The target is the archaeal molybdopterin biosynthesis enzyme MoaB.

Target sequence: MTHKHQKETECKIKIITVSDTRNIEKDKSGDKIQEILNDKKHTIDRTIIKDNKTQIINKISQKYDLIIYCGGTGISKRDVTVEAIKPLLDKEITGFAQYFRSKSFEEVGSRAILTRAIGGVINNTLVFALPGSVNAAKTGAKIIKKELNHLMYHIKQ

Starting minibinder: QEVRFSEDAIDTMRLYATLLKRAERNGTISESDRETMLVLLQRLVRSIPDRELADRFKREGERAIDNDPDLRRELERLLESLLAEAERQ

Predicted structure:
């Protein structure tokens, strides 16, 4: 039996760093996500926005197949990325958060309880929010890369 | 002839409708959802080229956010109608 839902597809990808302090030249986490997802078939756009719900919400668009927010997923008052995105998800991919946390437990132990990484679908667009550290962004991007073709196949049905 | 909606207007209408459906299912609007709906309402009003329609969304959208469930259902129906029309264009 062949796997017919693993076909490679072109993806329009947006990487949005959420930070009050970074600029593009100092965005190691965004650089790592782009490096991991880079593929000739894909287009990758980058931007940096502030830790601000309005700016986060205003970047959600069907123009992209995949949007990755990086930063603002912690538990401090300034961390508003999850609060901005979660209400807008048509479907949450709860397995993403669970698997990400499992990998984080292997890497950092009990500190992984602080993570609020999330993934889901808005109409035809995959949307993820990752922690802002380089290692957490790397872990999340690897999971997304591994499953991207599979996820894209299912949301286009 | 009908007004053409930009891609941004269509995206915004879909997102706003999602929150209206959530409010209907829940019977109330959380403070977090209220904040999100206000952002989307402002984005929607900016993106709609028809002034009368934009003004209507501004007035009625603000009232719907203030827990008027009948108005929320009416706006949801209007949004679904507009989205269906936009998809035909």
């Amino acid at each position: 039996m062949t796997h017919k839902h693993q076909k490679e597809t072109e993806c329009k990808i947006k990487i949005i760093t959420v930070s009050d302090t970074r600029n593009i030249e100092k965005d190691k986490s965004g650089d790592k996500i782009q490096e991991i997802l880079n593929d000739k078939k894909h287009t990758i756009d980058r931007t940096i926005i502030k830790d601000n719900k309005t700016q986060i919400i205003n970047k959600i668009s069907q123009k992209y197949d995949l949007i990755i927010y990086c930063g603002g997923t912690g538990i401090s008052k300034r961390d508003v990325t999850v609060e901005a995105i979660k209400p807008l998800l048509d479907k949450e991919i709860t397995g993403f958060a669970q698997y990400f946390r499992s990998k984080s437990f292997e890497e950092v132990g009990s500190r992984a309880i602080l993570t609020r990484a999330i993934g889901g679908v808005i109409n035809n667009t995959l949307v993820f929010a990752l922690p802002g550290s380089v290692n957490a962004a790397k872990t999340g991007a690897k999971i997304i890369k591994k499953e991207l073709n599979h996820l894209m196949y299912h949301i286009k049905q | 002839q009908e007004v053409r909606f930009s891609e941004d207007a269509i995206d915004t209408m879909r997102l706003y409708a999602t929150l209206l459906k959530r409010a209907e299912r829940n019977g109330t609007i959380s403070e977090s959802d209220r904040e999100t709906m206000l952002v989307l309402l402002q984005r929607l009003v900016r993106s709609i080229p028809d002034r009368e329609l934009a003004d209507r969304f501004k007035r009625e959208g603000e009232r719907a956010i203030d827990n008027d469930p009948d108005l929320r259902r009416e706006l949801e129906r209007l949004l679904e109608s507009l989205l269906a029309e936009a998809e035909r264009q």

All structures and binding outcomes here come from computation, not experiment.

## Trial 1: V39I

Binder V39, in helix 2, rests against target T54 and I57. What does V39I do?

Prediction: The variant is expected to be a stronger binder and becomes the template. I39 keeps both contacts and reaches target K53, so its extra carbon probably fills out the packing. Binder T36 gains a hydrogen bond to K53, while binder R22 loses one to the backbone of target P87.

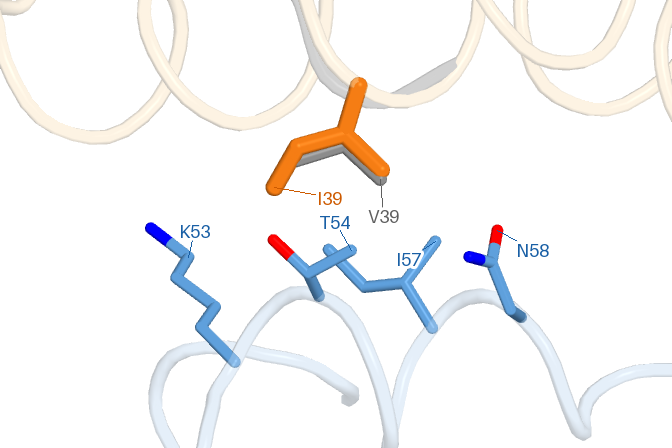
V39I beside target K53, T54, I57 and N58, with the old side chain gray, the new one orange and target residues blue. Throughout, dashed lines are the polar contacts of just the one model drawn; the text goes by what most predictions agree on, which may be fewer bonds.

## Trial 2: L15E

Binder L15, in helix 1, nestles against target I60, L88 and I122. How does L15E fare?

Prediction: It comes out far behind, with no reliably modelled complex. Burying a charge among these hydrophobic side chains is probably too costly.

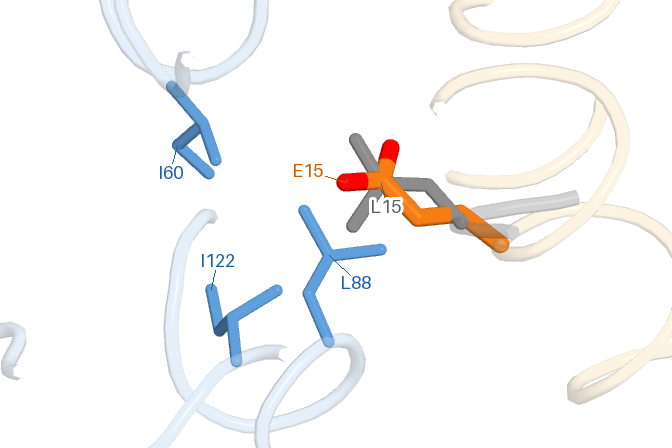
L15E with target I60, L88 and I122.

## Trial 3: R22H/E35D/R43K

Binder R22 touches target P87, E35 forms a salt bridge with target K53, and R43 hydrogen-bonds to the backbone of target I57 and I60. What happens with R22H/E35D/R43K?

Prediction: The variant is expected to be a weaker binder. H22 adds a hydrogen bond to P87's backbone, but D35 only grazes K53, K43 only brushes target N58, and binder L40 loses target I57. Though they keep their charges, the shorter side chains at 35 and 43 may lack the reach for the original bonds.

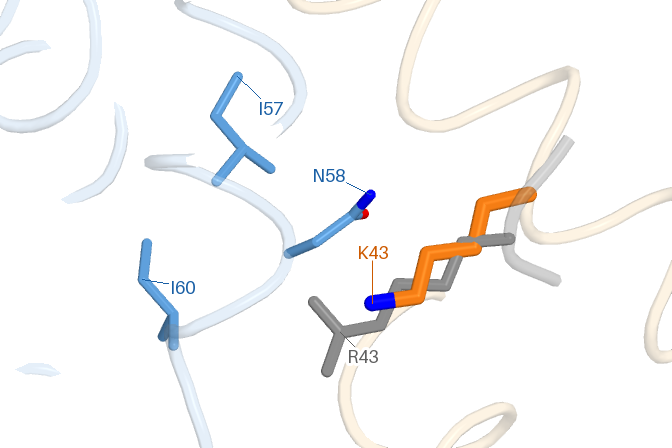
R43K with target I57, N58 and I60.

## Trial 4: R14H/E76L/L82Y

Binder R14 lies against target N123, while E76 and L82, in helix 4, have no lasting target contact. What is the effect of R14H/E76L/L82Y?

Prediction: The predicted effect is positive, and all three mutations enter the template. H14 keeps N123 and hydrogen-bonds to target D90, and binder D11 gains a hydrogen bond to target Q62. L76 and Y82 stay off the interface. The new bonds may help, but no mutation can be credited alone.

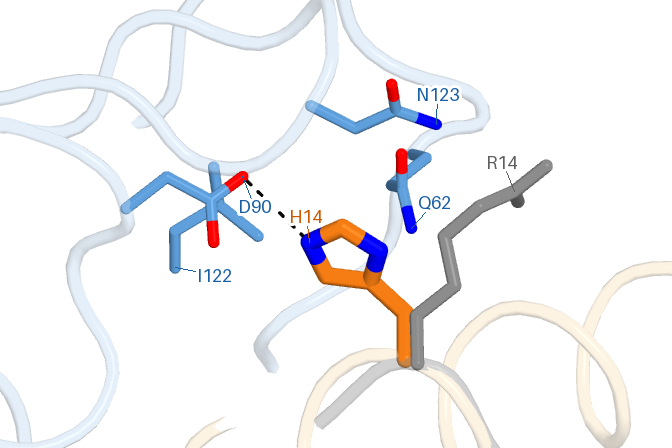
R14H with target Q62, D90, I122 and N123.

## Trial 5: E2G/Y16S

Neither binder E2, in a loop, nor Y16, in helix 1, steadily touches the target. Does E2G/Y16S matter?

Prediction: The pair comes out ahead and joins the template. Neither new residue engages the target, and binder L19 loses target P87, so the contacts don't explain the gain.

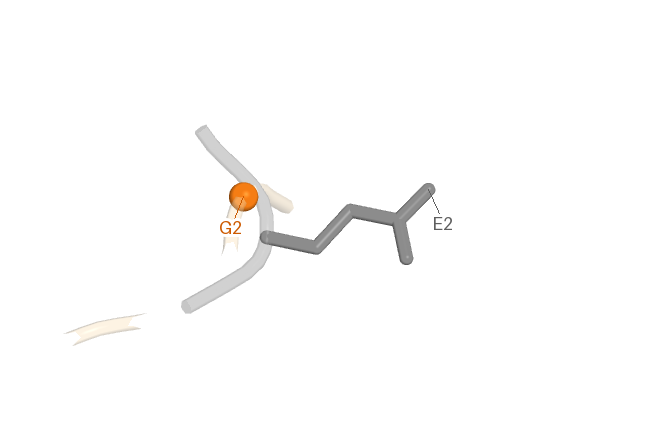
E2G, with no target residue close enough to draw.

## Trial 6: H14V/T36W

Binder H14 hydrogen-bonds to target D90 and touches N123. Binder T36 hydrogen-bonds to target K53 and sits against I57 and L88. Where does H14V/T36W land?

Prediction: It is expected to be a much weaker binder, and its placement is uncertain. Valine's side chain cannot hydrogen-bond, and tryptophan may be too bulky for threonine's space.

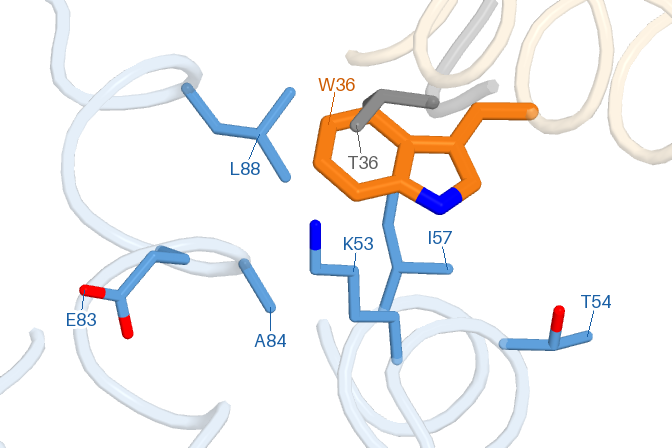
T36W with target K53, T54, I57, E83, A84 and L88.

## Trial 7: E7Q/I48T/F57L

Binder E7 (helix 1), I48 (a loop) and F57 (helix 3) all lack steady target contacts. What comes of E7Q/I48T/F57L?

Prediction: The predicted effect is negative. Q7 skims target Q62 and K63, while T48 and L57 stay clear. Binder R22 regains its bond to target P87, but binder S32 loses a backbone hydrogen bond to target K53. Changing hydrophobic residues might disturb the binder's own core.

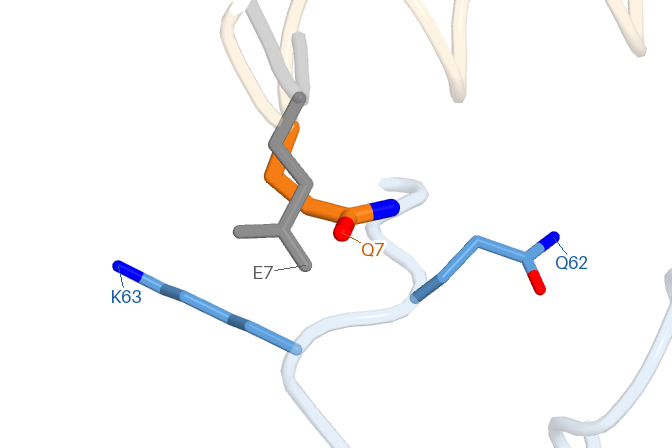
E7Q with target Q62 and K63.

## Trial 8: H14R/F57L/D70A

Binder H14 contacts target D90 and N123, whereas F57 and helix 4's D70 are off the interface. How does H14R/F57L/D70A compare?

Prediction: It comes out about level, and the template stays. R14 touches only N123, and binder D11 loses a hydrogen bond to target Q62. Unless the other mutations compensate, the bonds gained in trial 4 appear dispensable.

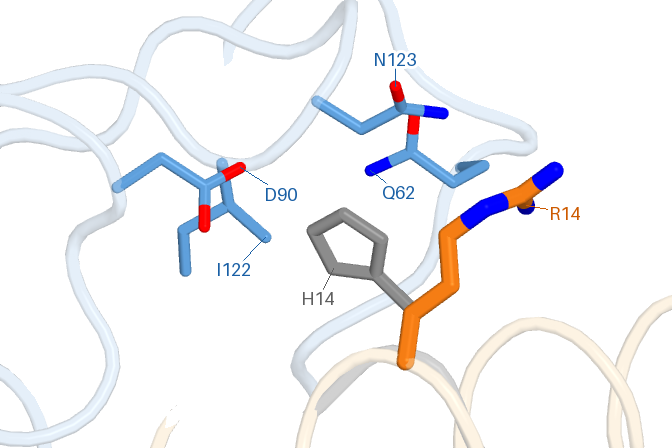
H14R with target Q62, D90, I122 and N123.

## Trial 9: T18I/L38R

Binder T18, in helix 1, touches target L88 and hydrogen-bonds to D90. Binder L38 has no steady target partner. What does T18I/L38R change?

Prediction: The pair is predicted to be harmful. I18 keeps L88 but has no hydroxyl for D90, and R38 makes no lasting contact. Binder R22 regains its bond to target P87, but hydrogen bonds from binder D11 to target Q62 and from binder S32 and T36 to target K53 disappear. This thinner polar network may explain the decline.

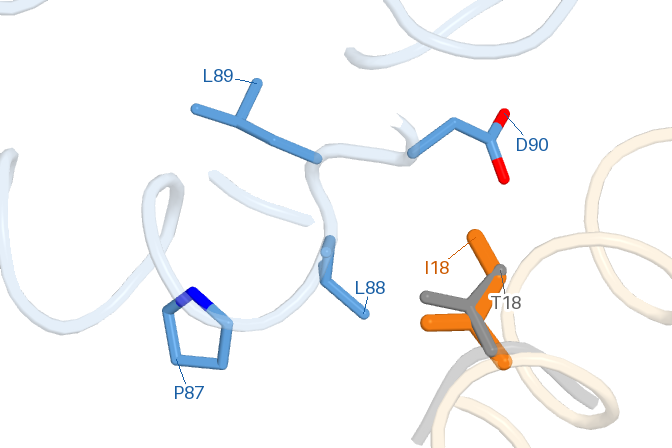
T18I with target P87, L88, L89 and D90.

## Trial 10: E7Q/D68S

Binder E7 and the loop residue D68 have no stable hold on the target. Does E7Q/D68S make a difference?

Prediction: The pair is predicted to be harmless but no real help, so the template stays. Both positions remain off the interface, suggesting that E7Q alone did not cause trial 7's decline.

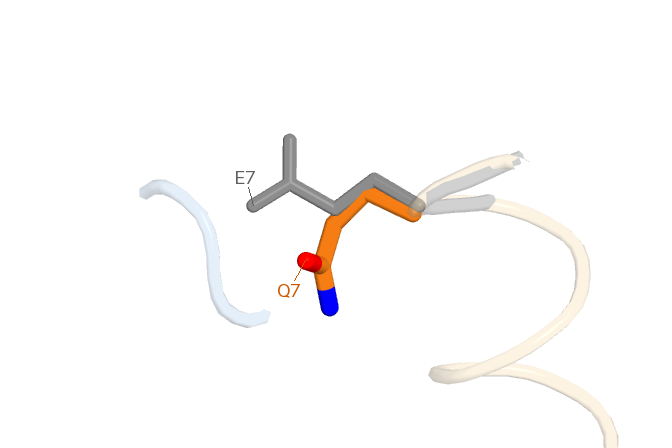
E7Q, with no target residue in drawing range.

## Trial 11: L15F/R22G/R46Y

Binder L15 meets target I60, L88 and I122, R22 leans on target P87, and R46 grazes target N58. How does L15F/R22G/R46Y do?

Prediction: It falls behind the template. F15 keeps leucine's partners, but G22 and Y46 make no steady contact. Binder L19 picks up P87, while binder T36 loses L88. The missing arginine contacts could be responsible, as could crowding by the ring at 15.

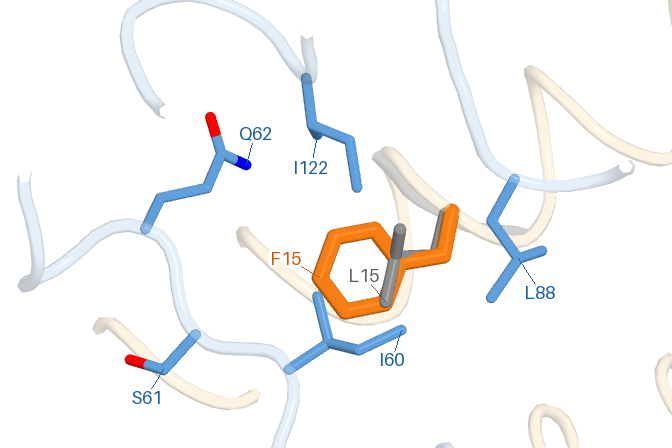
L15F with target I60, S61, Q62, L88 and I122.

## Trial 12: E7Q/A17V

Binder E7 and A17 both lie in helix 1 without steady target contacts. What follows from E7Q/A17V?

Prediction: A weaker binder is expected. Q7 brushes target Q62, V17 stays clear, and the bonds of binder R22 and S32 shift as in trial 7. Given trial 10, A17V is the likelier cause, perhaps because valine suits helices less well than alanine.

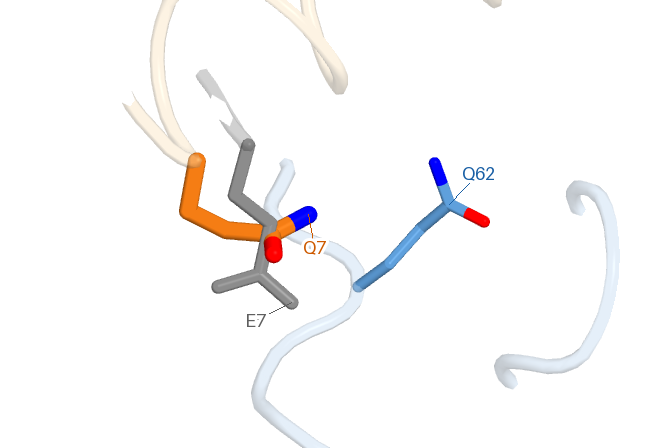
E7Q with target Q62.

## Trial 13: T18K/R22L/T36W

Binder T18 contacts target L88 and D90, R22 touches target P87, and T36 meets target K53, I57 and L88. What is the result of T18K/R22L/T36W?

Prediction: The predicted effect is strongly negative, and no dependable binding mode emerges. T36W is shared with trial 6, which suggests crowding there, though it is never tested alone.

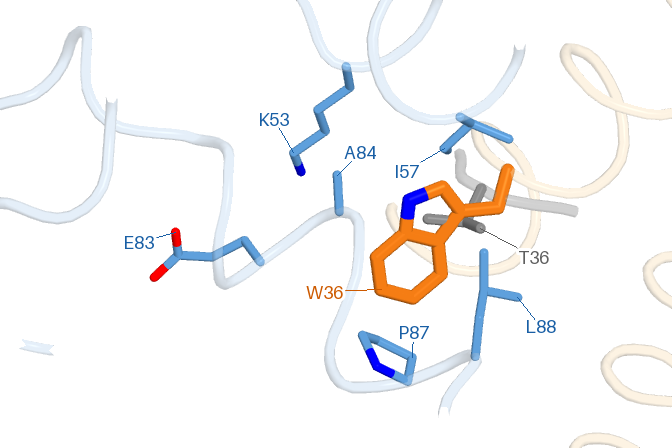
T36W with target K53, I57, E83, A84, P87 and L88.

## Trial 14: D11F/L15F/L40F

Binder D11 touches target S61 and hydrogen-bonds to Q62, L15 sits against target I60, L88 and I122, and L40 rests on target I57. What does D11F/L15F/L40F bring?

Prediction: The set is predicted to be very harmful, leaving the complex poorly defined. F15 still docked in trial 11, so the lost D11 bonds or the combined bulk of the rings are likelier explanations.

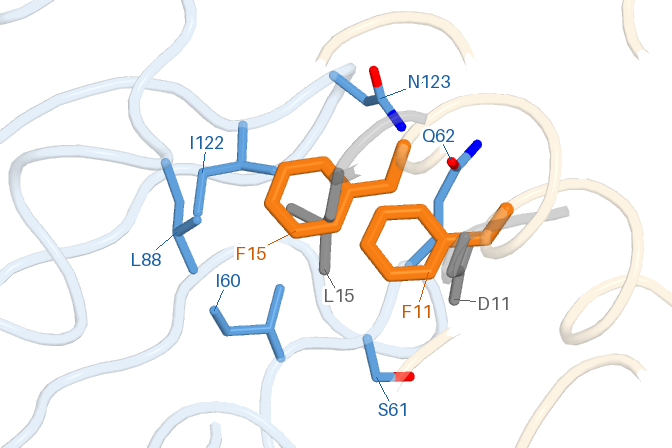
D11F and L15F with target I60, S61, Q62, L88, I122 and N123.

## Trial 15: E35K/R43T

Binder E35 pairs with target K53, while R43 bonds to the backbone of target I57 and I60 and touches N58. How does E35K/R43T turn out?

Prediction: It trails by a wide margin, without a trustworthy docked structure. Lysine at 35 probably repels K53, and threonine is likely too short to replace arginine's bonds.

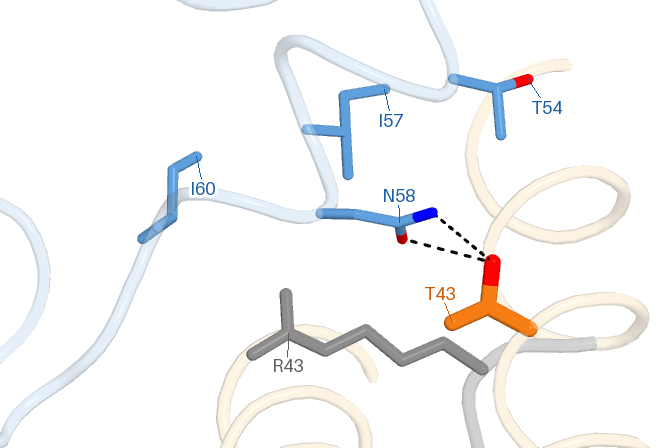
R43T with target T54, I57, N58 and I60.

## Trial 16: L15D/L19V/R43I

Binder L15 and L19 both touch target L88, with L15 also reaching I60 and I122. Binder R43 holds the target backbone at I57 and I60. What about L15D/L19V/R43I?

Prediction: A far weaker binder is expected, and its position is unresolved. As in trial 2, an acid probably clashes with the hydrophobic patch. Valine also shortens the side chain facing L88, and isoleucine cannot supply arginine's hydrogen bonds.

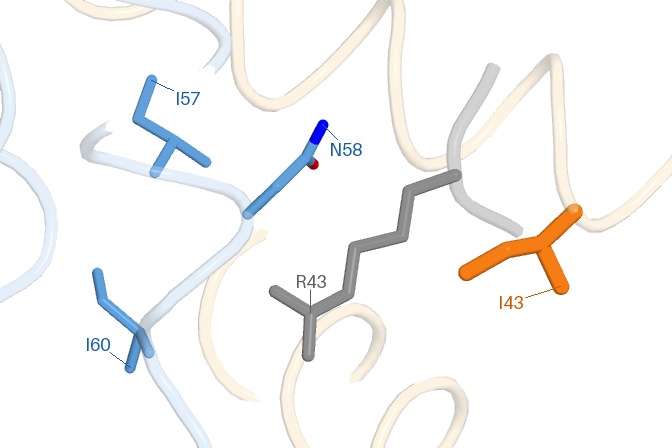
R43I with target I57, N58 and I60, the variant overlaid on the template's pose.

## Trial 17: L19F/S32P/I39A

Binder L19 touches target L88, S32 hydrogen-bonds to target K53, and I39 covers target K53, T54 and I57. What does L19F/S32P/I39A do?

Prediction: The variant comes out behind. F19 adds target P87, but P32 keeps only the backbone bond to K53, A39 retains only T54, and binder T36 loses K53 and L88. Reduced packing at 39 is a plausible contributor, mirroring trial 1.

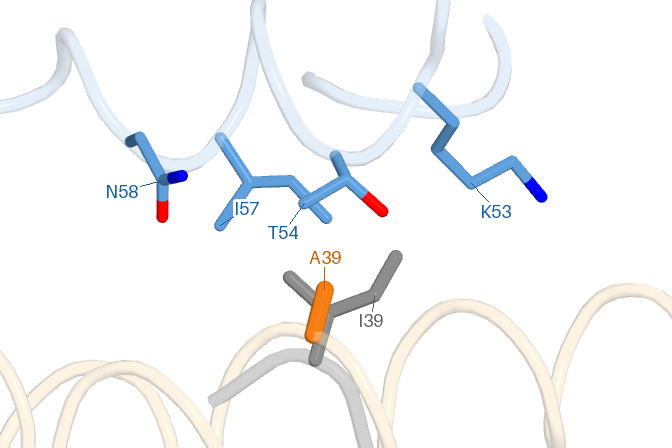
I39A with target K53, T54, I57 and N58.

## What the target wants

The best design is the template from trial 5, carrying E2G/R14H/Y16S/V39I/E76L/L82Y. It is predicted to bind much more strongly than the start, through a confidently modelled interface.

Final sequence: QGVRFSEDAIDTMHLSATLLKRAERNGTISESDRETMLILLQRLVRSIPDRELADRFKREGERAIDNDPDLRRELLRLLESYLAEAERQ

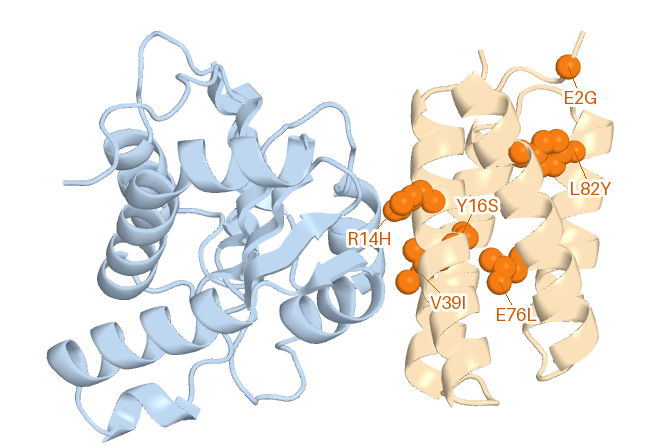
The final complex, with the target pale blue, the binder pale orange and side chains that differ from the start as orange spheres.

The predictions favor aliphatic side chains at the center of binder helices 1 and 2: L15 against target I60, L88 and I122, L19 against L88, and I39 and L40 against I57. Isoleucine over valine at 39 is the only gain traced to a single mutation.

Around that center, they favor keeping polar partners: binder S32, a compact T36 and a long, acidic E35 for target K53; binder R43 for the backbone of target I57 and I60; binder D11 for target Q62; and binder T18 for target D90. Binder R22 covers target P87, and position 14 appears to accept histidine or arginine.

They argue most directly against an acid at binder position 15. From combined mutations, and so less certainly, they also disfavor tryptophan at 36, lysine at 35, alanine at 39, replacing R43, and crowding the interface with aromatic rings.